Side-chain swaps in a minibinder for a DUF402 domain-containing protein

A tryptophan, second from the end of its chain, is the landmark of this site on the target, a DUF402 domain-containing protein. The site also includes the target's first strand and several loops.

Target sequence: MLYLFGFDRIGVAVSDIYFVDPEPIPGQEGAERGVRLEIRRLEQGELKGSIYSARPIAVDRPLWRIDLLESVESAPGSFDRTHHHPTIEGWEPGPRVFDTELSGEPLKWLGARLVDLEGVLDEVGFDRGEVSAADVAGLRDRAPEIVDTVARLLERIHTGELGTPPDAGSATSVRASWL

Starting binder, 71 residues: MRWSIEVDATEDREEKILKIKIKIKPDDPDEFLGVDLKEFFKQILRLFGYENPEIVKAVVKGNEIEVEFKI

A model of the two together, with the target as the first chain:
Amino acid sequence: MLYLFGFDRIGVAVSDIYFVDPEPIPGQEGAERGVRLEIRRLEQGELKGSIYSARPIAVDRPLWRIDLLESVESAPGSFDRTHHHPTIEGWEPGPRVFDTELSGEPLKWLGARLVDLEGVLDEVGFDRGEVSAADVAGLRDRAPEIVDTVARLLERIHTGELGTPPDAGSATSVRASWL
Amino acid sequence: MRWSIEVDATEDREEKILKIKIKIKPDDPDEFLGVDLKEFFKQILRLFGYENPEIVKAVVKGNEIEVEFKI
């Protein structure tokens, strides 16, 4: 499942993931499952063959990422692999940053960040000109709905409906590089 | 918020087809929200880790889009 919430210059992408790090650091071995949330730029796309007055939308580079993850060997709701990426270089996230408040109360921590987009941009070192006032106000207004979407996806992962291995024919790390 | 999009993807492993259902929800029901299907699907599929899928079917029904990709 992927949910995309569109604002002025940014969108929020929310997805279930199943992740295997090809080069894990000690203590981060094995498969992980959970929910990824990204704040991404929205760019103007190309319009071809449209019947209507369409505004083409392209989902571009991430500005911020949070992974609400647990080891597949851990009890559901452990959040023992949960982290955020306060550093993103182009399209690639920097190292994982763990925080006990984040892993202890992930939805509360996420909600606090979503209502403070400008504080998130300061933390990650992006120019506040990357977003508009409409993005800040819109995200603050919709933060409860986004958090509720994350919570519902986590329920579906913990029941085994989602957060399963990719199909065997696609056993490469390609999905792990993008989502 | 101007719009939201829900994407549900299922893979048919025997046929090697990715089936994508897209529901588009504009915030203003009178707003004509168009999506360039070419670039939008590329961005969605990159988020799922697919890079160069080939479209084999596309059906639009109101605010719902169904697409099949060969993978």
């Amino acid at each position: 499942m992927l949910y995309l919430f569109g604002f002025d210059r940014i969108g929020v992408a929310v997805s279930d993931i199943y992740f295997v790090d090809p080069e894990p650091i000690p203590g981060q071995e094995g498969a992980e499952r959970g929910v990824r949330l990204e704040i991404r730029r929205l760019e103007q796309g190309e319009l071809k063959g449209s019947i209507y007055s369409a505004r083409p939308i392209a989902v571009d580079r991430p500005l911020w990422r949070i992974d609400l993850l647990e080891s597949v060997e851990s009890a559901p709701g452990s959040f023992d692999r949960t982290h955020h990426h306060p550093t993103i270089e182009g399209w690639e996230p920097g190292p994982r940053v763990f925080d006990t408040e984040l892993s202890g109360e992930p939805l509360k921590w996420l909600g606090a960040r979503l209502v403070d987009l400008e504080g998130v941009l300061d933390e990650v070192g992006f120019d506040r000109g990357e977003v508009s006032a409409a993005d800040v106000a819109g995200l603050r207004d919709r933060a409860p709905e986004i958090v509720d979407t994350v919570a519902r996806l986590l329920e579906r992962i913990h029941t085994g409906e989602l957060g399963t291995p990719p199909d065997a024919g696609s056993a490469t790390s390609v999905r792990a590089s993008w989502l | 918020m101007r719009w939201s999009i829900e994407v549900d993807a299922t893979e048919d492993r025997e046929e090697k087809i990715l089936k994508i259902k897209i529901k588009i929800k504009p915030d203003d029901p009178d707003e004509f929200l168009g999506v360039d299907l070419k670039e939008f699907f590329k961005q969605i599929l990159r988020l799922f880790g697919y890079e160069n899928p080939e479209i084999v079917k596309a059906v639009v029904k109101g605010n719902e889009i169904e697409v099949e990709f060969k993978i």

All structures here are computed, and so is every verdict on whether a swap helps, harms or preserves binding; nothing is measured. Each design alters the parent sequence, meaning the best binder so far.

Design 1. Problem: Binder Met1 rests against target Phe5, Phe7 and Arg142, while binder loop residue Phe32 grazes target Ser53. After Met1Gln + Phe32Leu, does predicted binding go down? Solution: Yes, it goes down, and the parent sequence stays. No reliable bound arrangement emerges. Polar glutamine may suit the two target rings poorly, but the swaps are not tested separately.

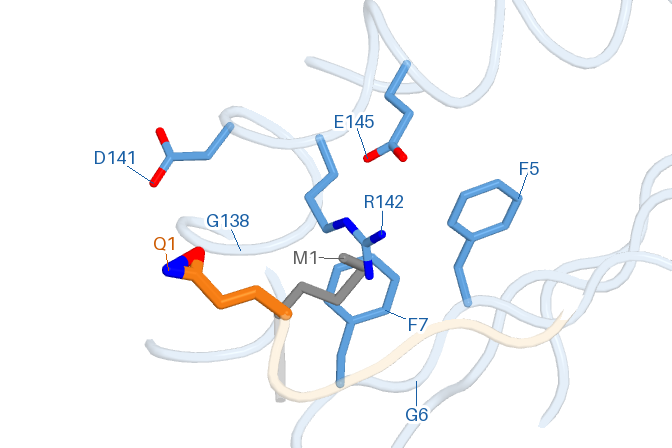
Met1Gln near target Phe5, Phe7 and Arg142, with the old side chain gray, the new one orange and target residues blue. These views use one predicted model apiece and draw its polar contacts as dashes; a bond that most other predictions lack is treated as absent in the text.

Design 2. Problem: Trp3, on the binder's first strand, touches target Leu4, Gly6, Leu42 and Ile57 and pairs backbones with that glycine. Binder loop residue Glu51 has no lasting contact. Does Trp3Lys + Glu51Leu leave predicted binding intact? Solution: No, it impairs it severely, and the pair is dropped. The binder cannot be placed with confidence, plausibly because a charge replaces a large ring among hydrophobic groups, though Glu51Leu may contribute.

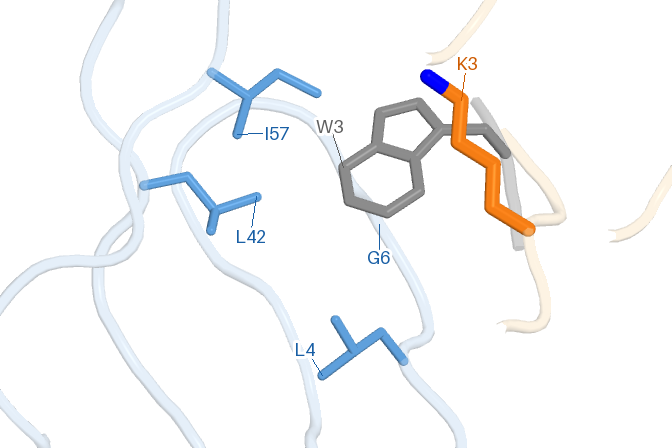
Trp3Lys beside target Leu4, Gly6, Leu42 and Ile57.

Design 3. Problem: Binder loop residue Asp36 leans on target Pro56. Is Asp36Ser tolerated without loss of predicted affinity? Solution: Yes, with modelled affinity about unchanged, and the parent sequence stays. Serine only brushes target Ala54 and Pro56. Binder Glu6 gains a hydrogen bond to target Tyr3 and binder Leu47 meets target Val59, while binder Asp27 loses its salt bridge to target Arg142. These changes may offset one another.

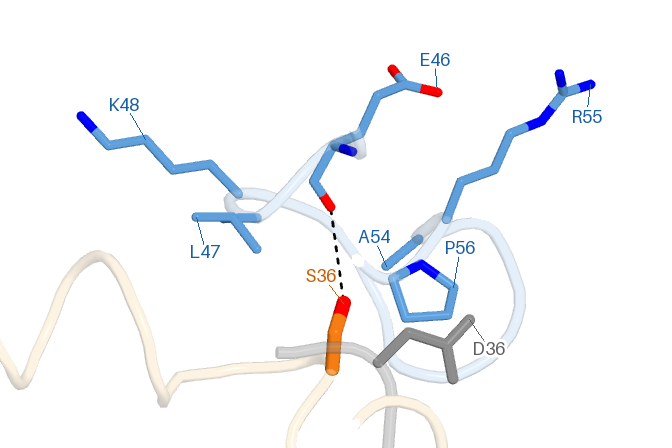
Asp36Ser beside target Ala54, Arg55 and Pro56.

Design 4. Problem: Ile5, on the binder's first strand, makes a backbone hydrogen bond with target Leu4. With Ile5Ala, is the binder expected to become less sticky toward the target? Solution: No, it is predicted to be stickier, and this becomes the parent sequence. Alanine keeps the same bond, so the contacts do not explain the gain. Perhaps a smaller side chain lets the strands settle together more easily.

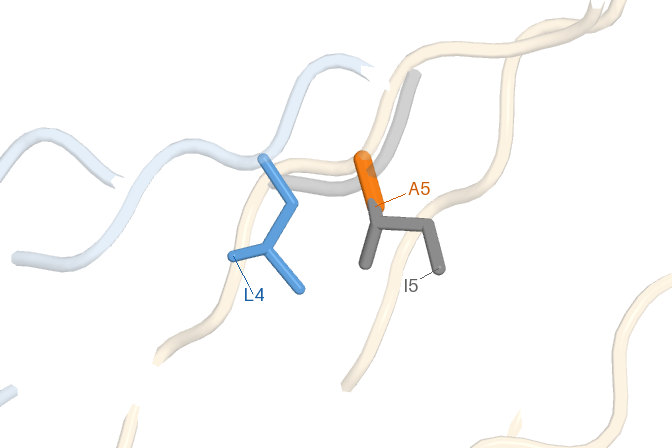
Ile5Ala beside target Leu4.

Design 5. Problem: On the binder's first strand, Ser4 touches target Phe5. Binder Ala9, on that strand, and Tyr50, in a loop, have no steady target partner. Is predicted binding stronger or weaker with Ser4Pro + Ala9Tyr + Tyr50Ile? Solution: Much weaker, and none is kept. No convincing complex forms. Proline lacks an amide hydrogen and tends to disrupt strands, making it a suspect, but the other swaps cannot be cleared.

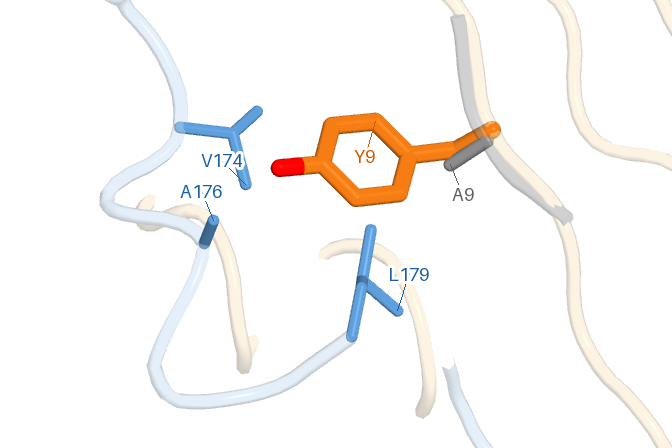
Ala9Tyr near target Val174, Ala176 and Leu179.

Design 6. Problem: In the binder's loops, Asp27 forms a salt bridge with target Arg142, while Asp36 touches target Pro56 and bonds backbone to backbone with target Arg55 and Ile57. Could Asp27Trp + Asp36Met cost the binder some of its modelled grip? Solution: Yes, the predicted grip loosens, and both are dropped. The new tryptophan finds no steady partner, and the methionine lies against target Gly45, Leu47, Ala54, Arg55 and Pro56. The binder shifts, bringing its Phe32 and Val35 onto target Ile51. The added packing apparently fails to repay the lost polar bonds.

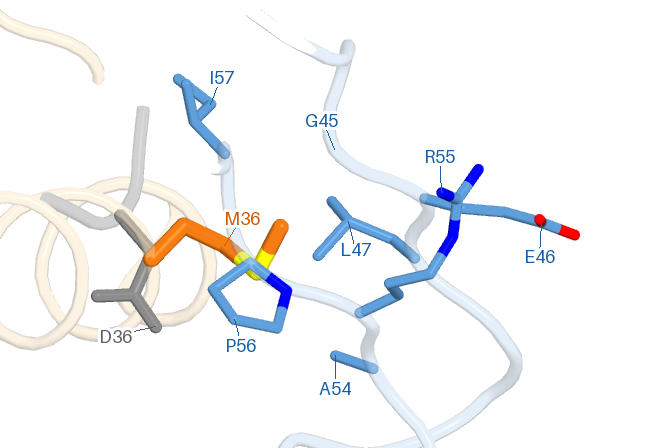
Asp36Met among target Gly45, Leu47, Ala54, Arg55 and Pro56.

Design 7. Problem: Binder Ala5 pairs with target Leu4, binder Asp36 holds the target's Arg55 to Ile57 loop, and binder helix residue Lys42 has no regular contact. After Ala5Leu + Asp36Phe + Lys42Glu, does predicted binding fall? Solution: Yes, it falls, and the parent sequence stands. Leucine keeps the backbone bond and adds packing against target Leu4. Phenylalanine touches target Ile57, but the loop's backbone bonds vanish as the binder moves. Bulk at either position could be responsible, as could the charge reversal.

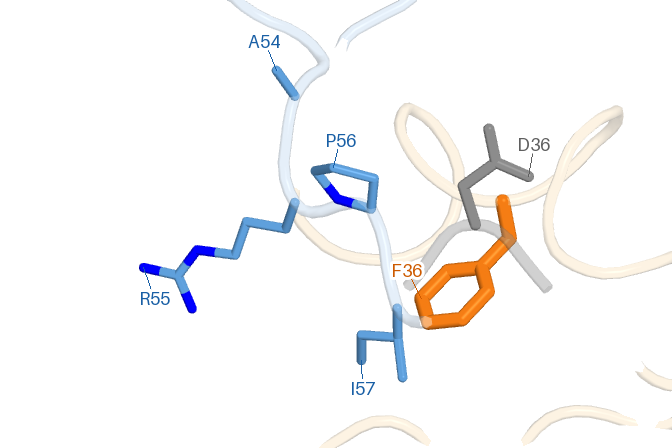
Asp36Phe beside target Ala54, Arg55, Pro56 and Ile57.

Design 8. Problem: Binder Trp3 covers target Leu4, Gly6 and Leu42, binder strand residue Val7 pairs with and touches target Leu2, and binder helix residue Ile44 has no stable contact. Does Trp3Leu + Val7Leu + Ile44Tyr leave modelled binding intact? Solution: No, it impairs it badly, and all are discarded. The binder's placement becomes uncertain. Together with design 2, this suggests that position 3 needs its large ring, although neither design changes it alone.

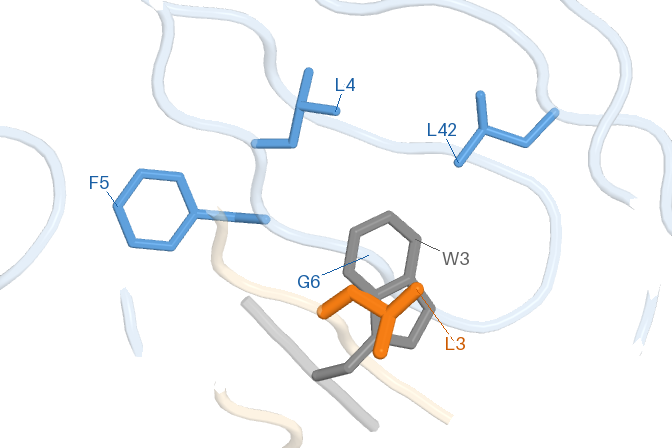
Trp3Leu near target Leu4, Phe5, Gly6 and Leu42.

Design 9. Problem: Binder Ala5 meets target Leu4 through a backbone hydrogen bond. Is Ala5Tyr tolerated without loss of computed affinity? Solution: No, much predicted affinity is lost, and alanine stays. No dependable bound structure appears. Since alanine also beats isoleucine, and leucine belongs to a losing design, space beside the paired strands is probably tight.

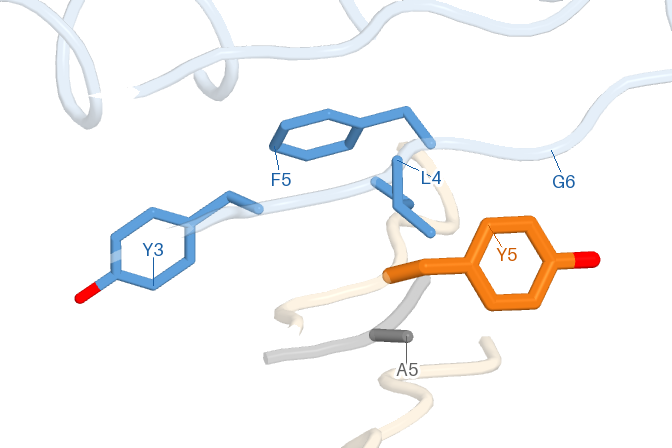
Ala5Tyr beside target Tyr3, Leu4, Phe5 and Gly6.

Design 10. Problem: Binder loop residue Val35 nestles against target Ile57. With Val35Lys, is the binder predicted to become less sticky? Solution: Yes, less sticky in the model, so valine remains. Lysine makes no lasting contact and the binder repositions. A compact hydrophobic side chain likely suits the target's isoleucine better than a long, charged one.

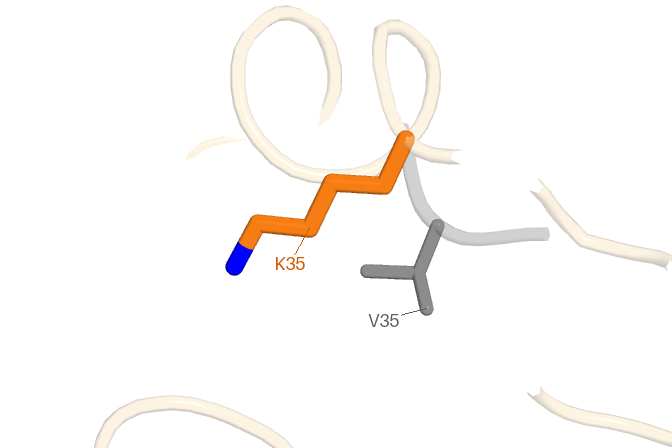
Val35Lys, with no target residue close enough to be drawn.

Design 11. Problem: Binder Val7 pairs with and touches target Leu2, binder helix residue Phe48 lies against target Trp178, and binder Tyr50 has no steady partner. Is predicted binding stronger or weaker with Val7Met + Phe48Arg + Tyr50His? Solution: Stronger, and all three enter the parent sequence. Methionine keeps valine's contacts and also reaches target Leu4. Arginine rests on target Leu179, while histidine remains unengaged. The flexible methionine may fill the hydrophobic surface better, but no swap can claim the gain alone.

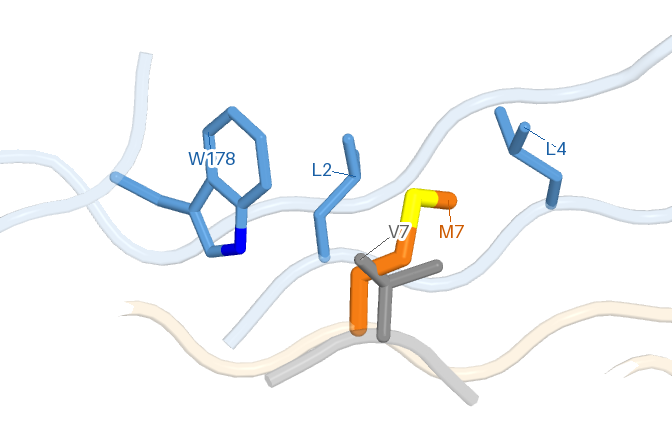
Val7Met beside target Leu2, Leu4 and Trp178.

Design 12. Problem: Binder loop residue Arg13 touches target Asp167 and Val174 and hydrogen-bonds to the target backbone at Ala168, Gly169 and Thr172. Binder helix residue Lys38 has no persistent contact. Could Arg13Lys + Lys38Ala cost some predicted grip? Solution: Yes, the modelled grip loosens greatly, and neither is kept. The new lysine forms a salt bridge with target Asp167 but loses the bonds to target Ala168 and Gly169. Binder Trp3 also leaves target Leu42, and binder Asp36 leaves target Pro56. Losing arginine's hydrogen bonds may be part of the cause.

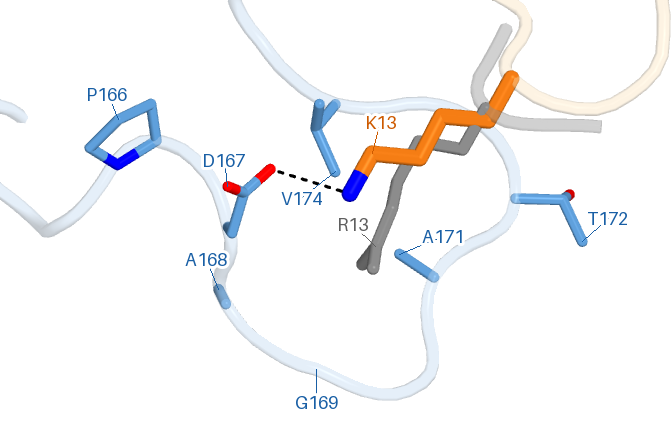
Arg13Lys beside target Asp167, Ala168, Gly169 and Thr172.

Design 13. Problem: Binder Phe32 skims target Ile57, and binder helix residue Gln43 sits against target Trp91. After Phe32Tyr + Gln43His, does computed binding drop? Solution: Yes, it drops, and the parent sequence is retained. Histidine still meets target Trp91, while tyrosine only grazes target Ile51 and Ser53 to Arg55. The binder loop trades contacts: its Val35 leaves target Ile57, its Leu33 arrives there, and its Asp36 moves from target Pro56 to Ala58 and Val59. That arrangement may fit less well.

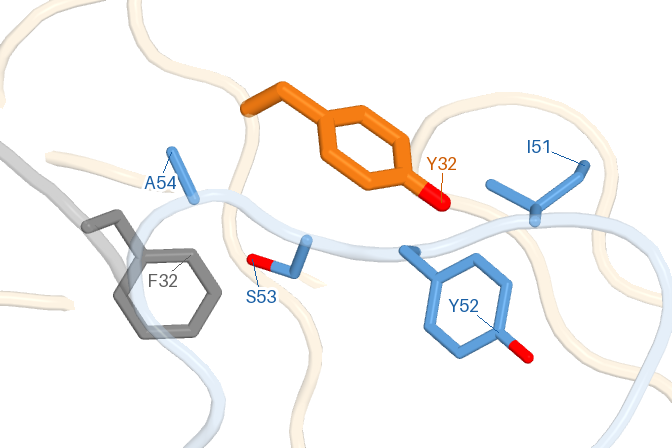
Phe32Tyr near target Ile51, Tyr52, Ser53 and Ala54.

Design 14. Problem: Binder Arg13 touches target Asp167 and Val174 and bonds to the backbone of target Ala168, Gly169 and Thr172. Is Arg13Lys alone tolerated without loss of predicted affinity? Solution: No, modelled affinity is lost, and arginine stays. Lysine exchanges the bonds to target Ala168 and Gly169 for one to target Pro166 and a salt bridge with target Asp167. Arginine's broad set of hydrogen-bond donors probably suits this loop better. The steeper decline in design 12 suggests that Lys38Ala adds harm there, despite making no direct contact.

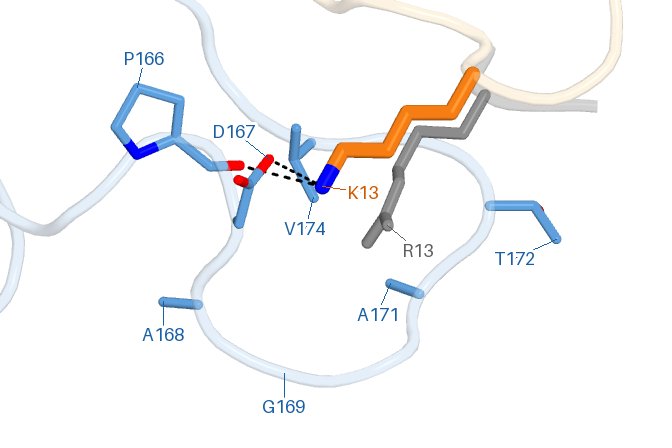
Arg13Lys beside target Pro166, Asp167, Thr172 and Val174.

Design 15. Problem: Asp8, on the binder's first strand, touches target Met1 and forms a salt bridge with target Arg175. With Asp8Glu, is the binder expected to be less sticky? Solution: Yes, it is predicted to be far less sticky, so aspartate remains. Both contacts survive, leaving the size of the loss unexplained locally. Farther away, binder Val35 and Asp36 leave target Ile57 and Pro56, while binder Gln43 gains a hydrogen bond to target Arg40. The longer side chain may disturb the wider fit.

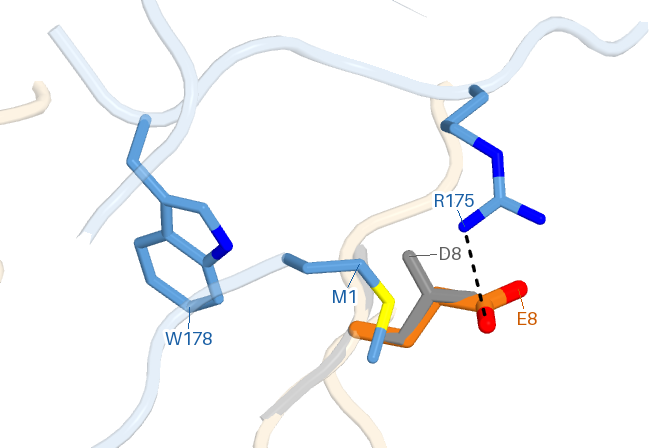
Asp8Glu beside target Met1, Arg175 and Trp178.

Design 16. Problem: Binder Met1 now only brushes target Gly6 and Phe7, and binder Ser4 grazes target Leu4. Is predicted binding stronger or weaker with Met1Leu + Ser4Thr? Solution: Stronger, and both join the parent sequence. Leucine settles against target Phe5, Phe7 and Arg142, threonine lightly touches target Leu4 and Phe5, and binder Leu33 reaches target Gly45 and Glu46. Leucine may cover the aromatic patch better and threonine may steady the strand, but their shares are unknown.

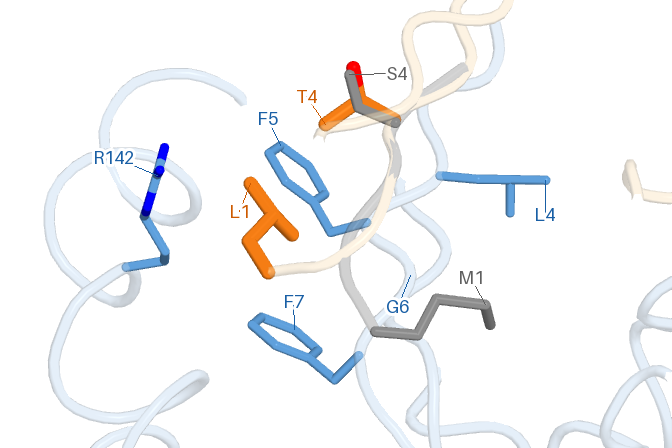
Met1Leu + Ser4Thr beside target Leu4, Phe5, Phe7 and Arg142.

The best overall is design 16, predicted to bind far better than the start, with a confidently modelled interface. It carries Met1Leu + Ser4Thr + Ile5Ala + Val7Met + Phe48Arg + Tyr50His.

Final sequence: LRWTAEMDATEDREEKILKIKIKIKPDDPDEFLGVDLKEFFKQILRLRGHENPEIVKAVVKGNEIEVEFKI

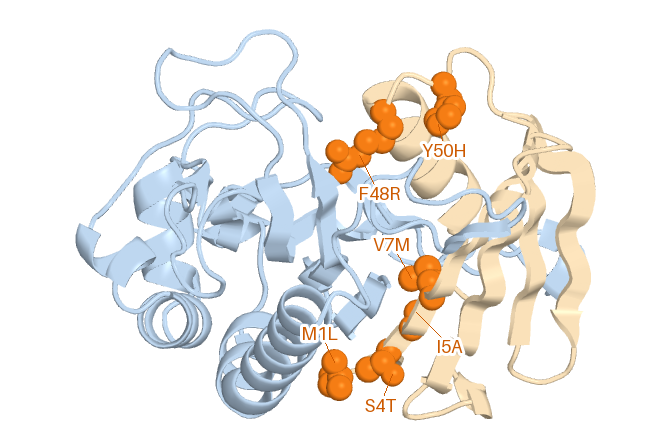
The final complex, with the target pale blue, the binder pale orange and side chains that differ from the start as orange spheres.

The predictions favor a binder whose first strand pairs with the backbone of target Leu2, Leu4 and Gly6, then continues along target Ala176 and Val174. Along this stretch of the binder, they favor hydrophobic Leu1, large aromatic Trp3, small Ala5, flexible hydrophobic Met7 and short acidic Asp8, followed by Arg13 to donate hydrogen bonds to the target's loop. Single swaps support the choices at positions 5, 8 and 13, while the others rest on combined changes.

Around target Pro56 and Ile57, the models favor hydrophobic binder Val35 and backbone bonding from binder Asp36, although serine is tolerated there in the starting design. The binder's helix adds Phe40 and Gln43 against target Trp91, and Arg48 against target Trp178, though that arginine lies near the like charge of target Arg36. The predictions argue against bulk at binder position 5, lysine at 35, and the seemingly mild Asp8Glu and Arg13Lys. More tentatively, they disfavor replacing Trp3, placing proline in the first strand or putting a large side chain at 36.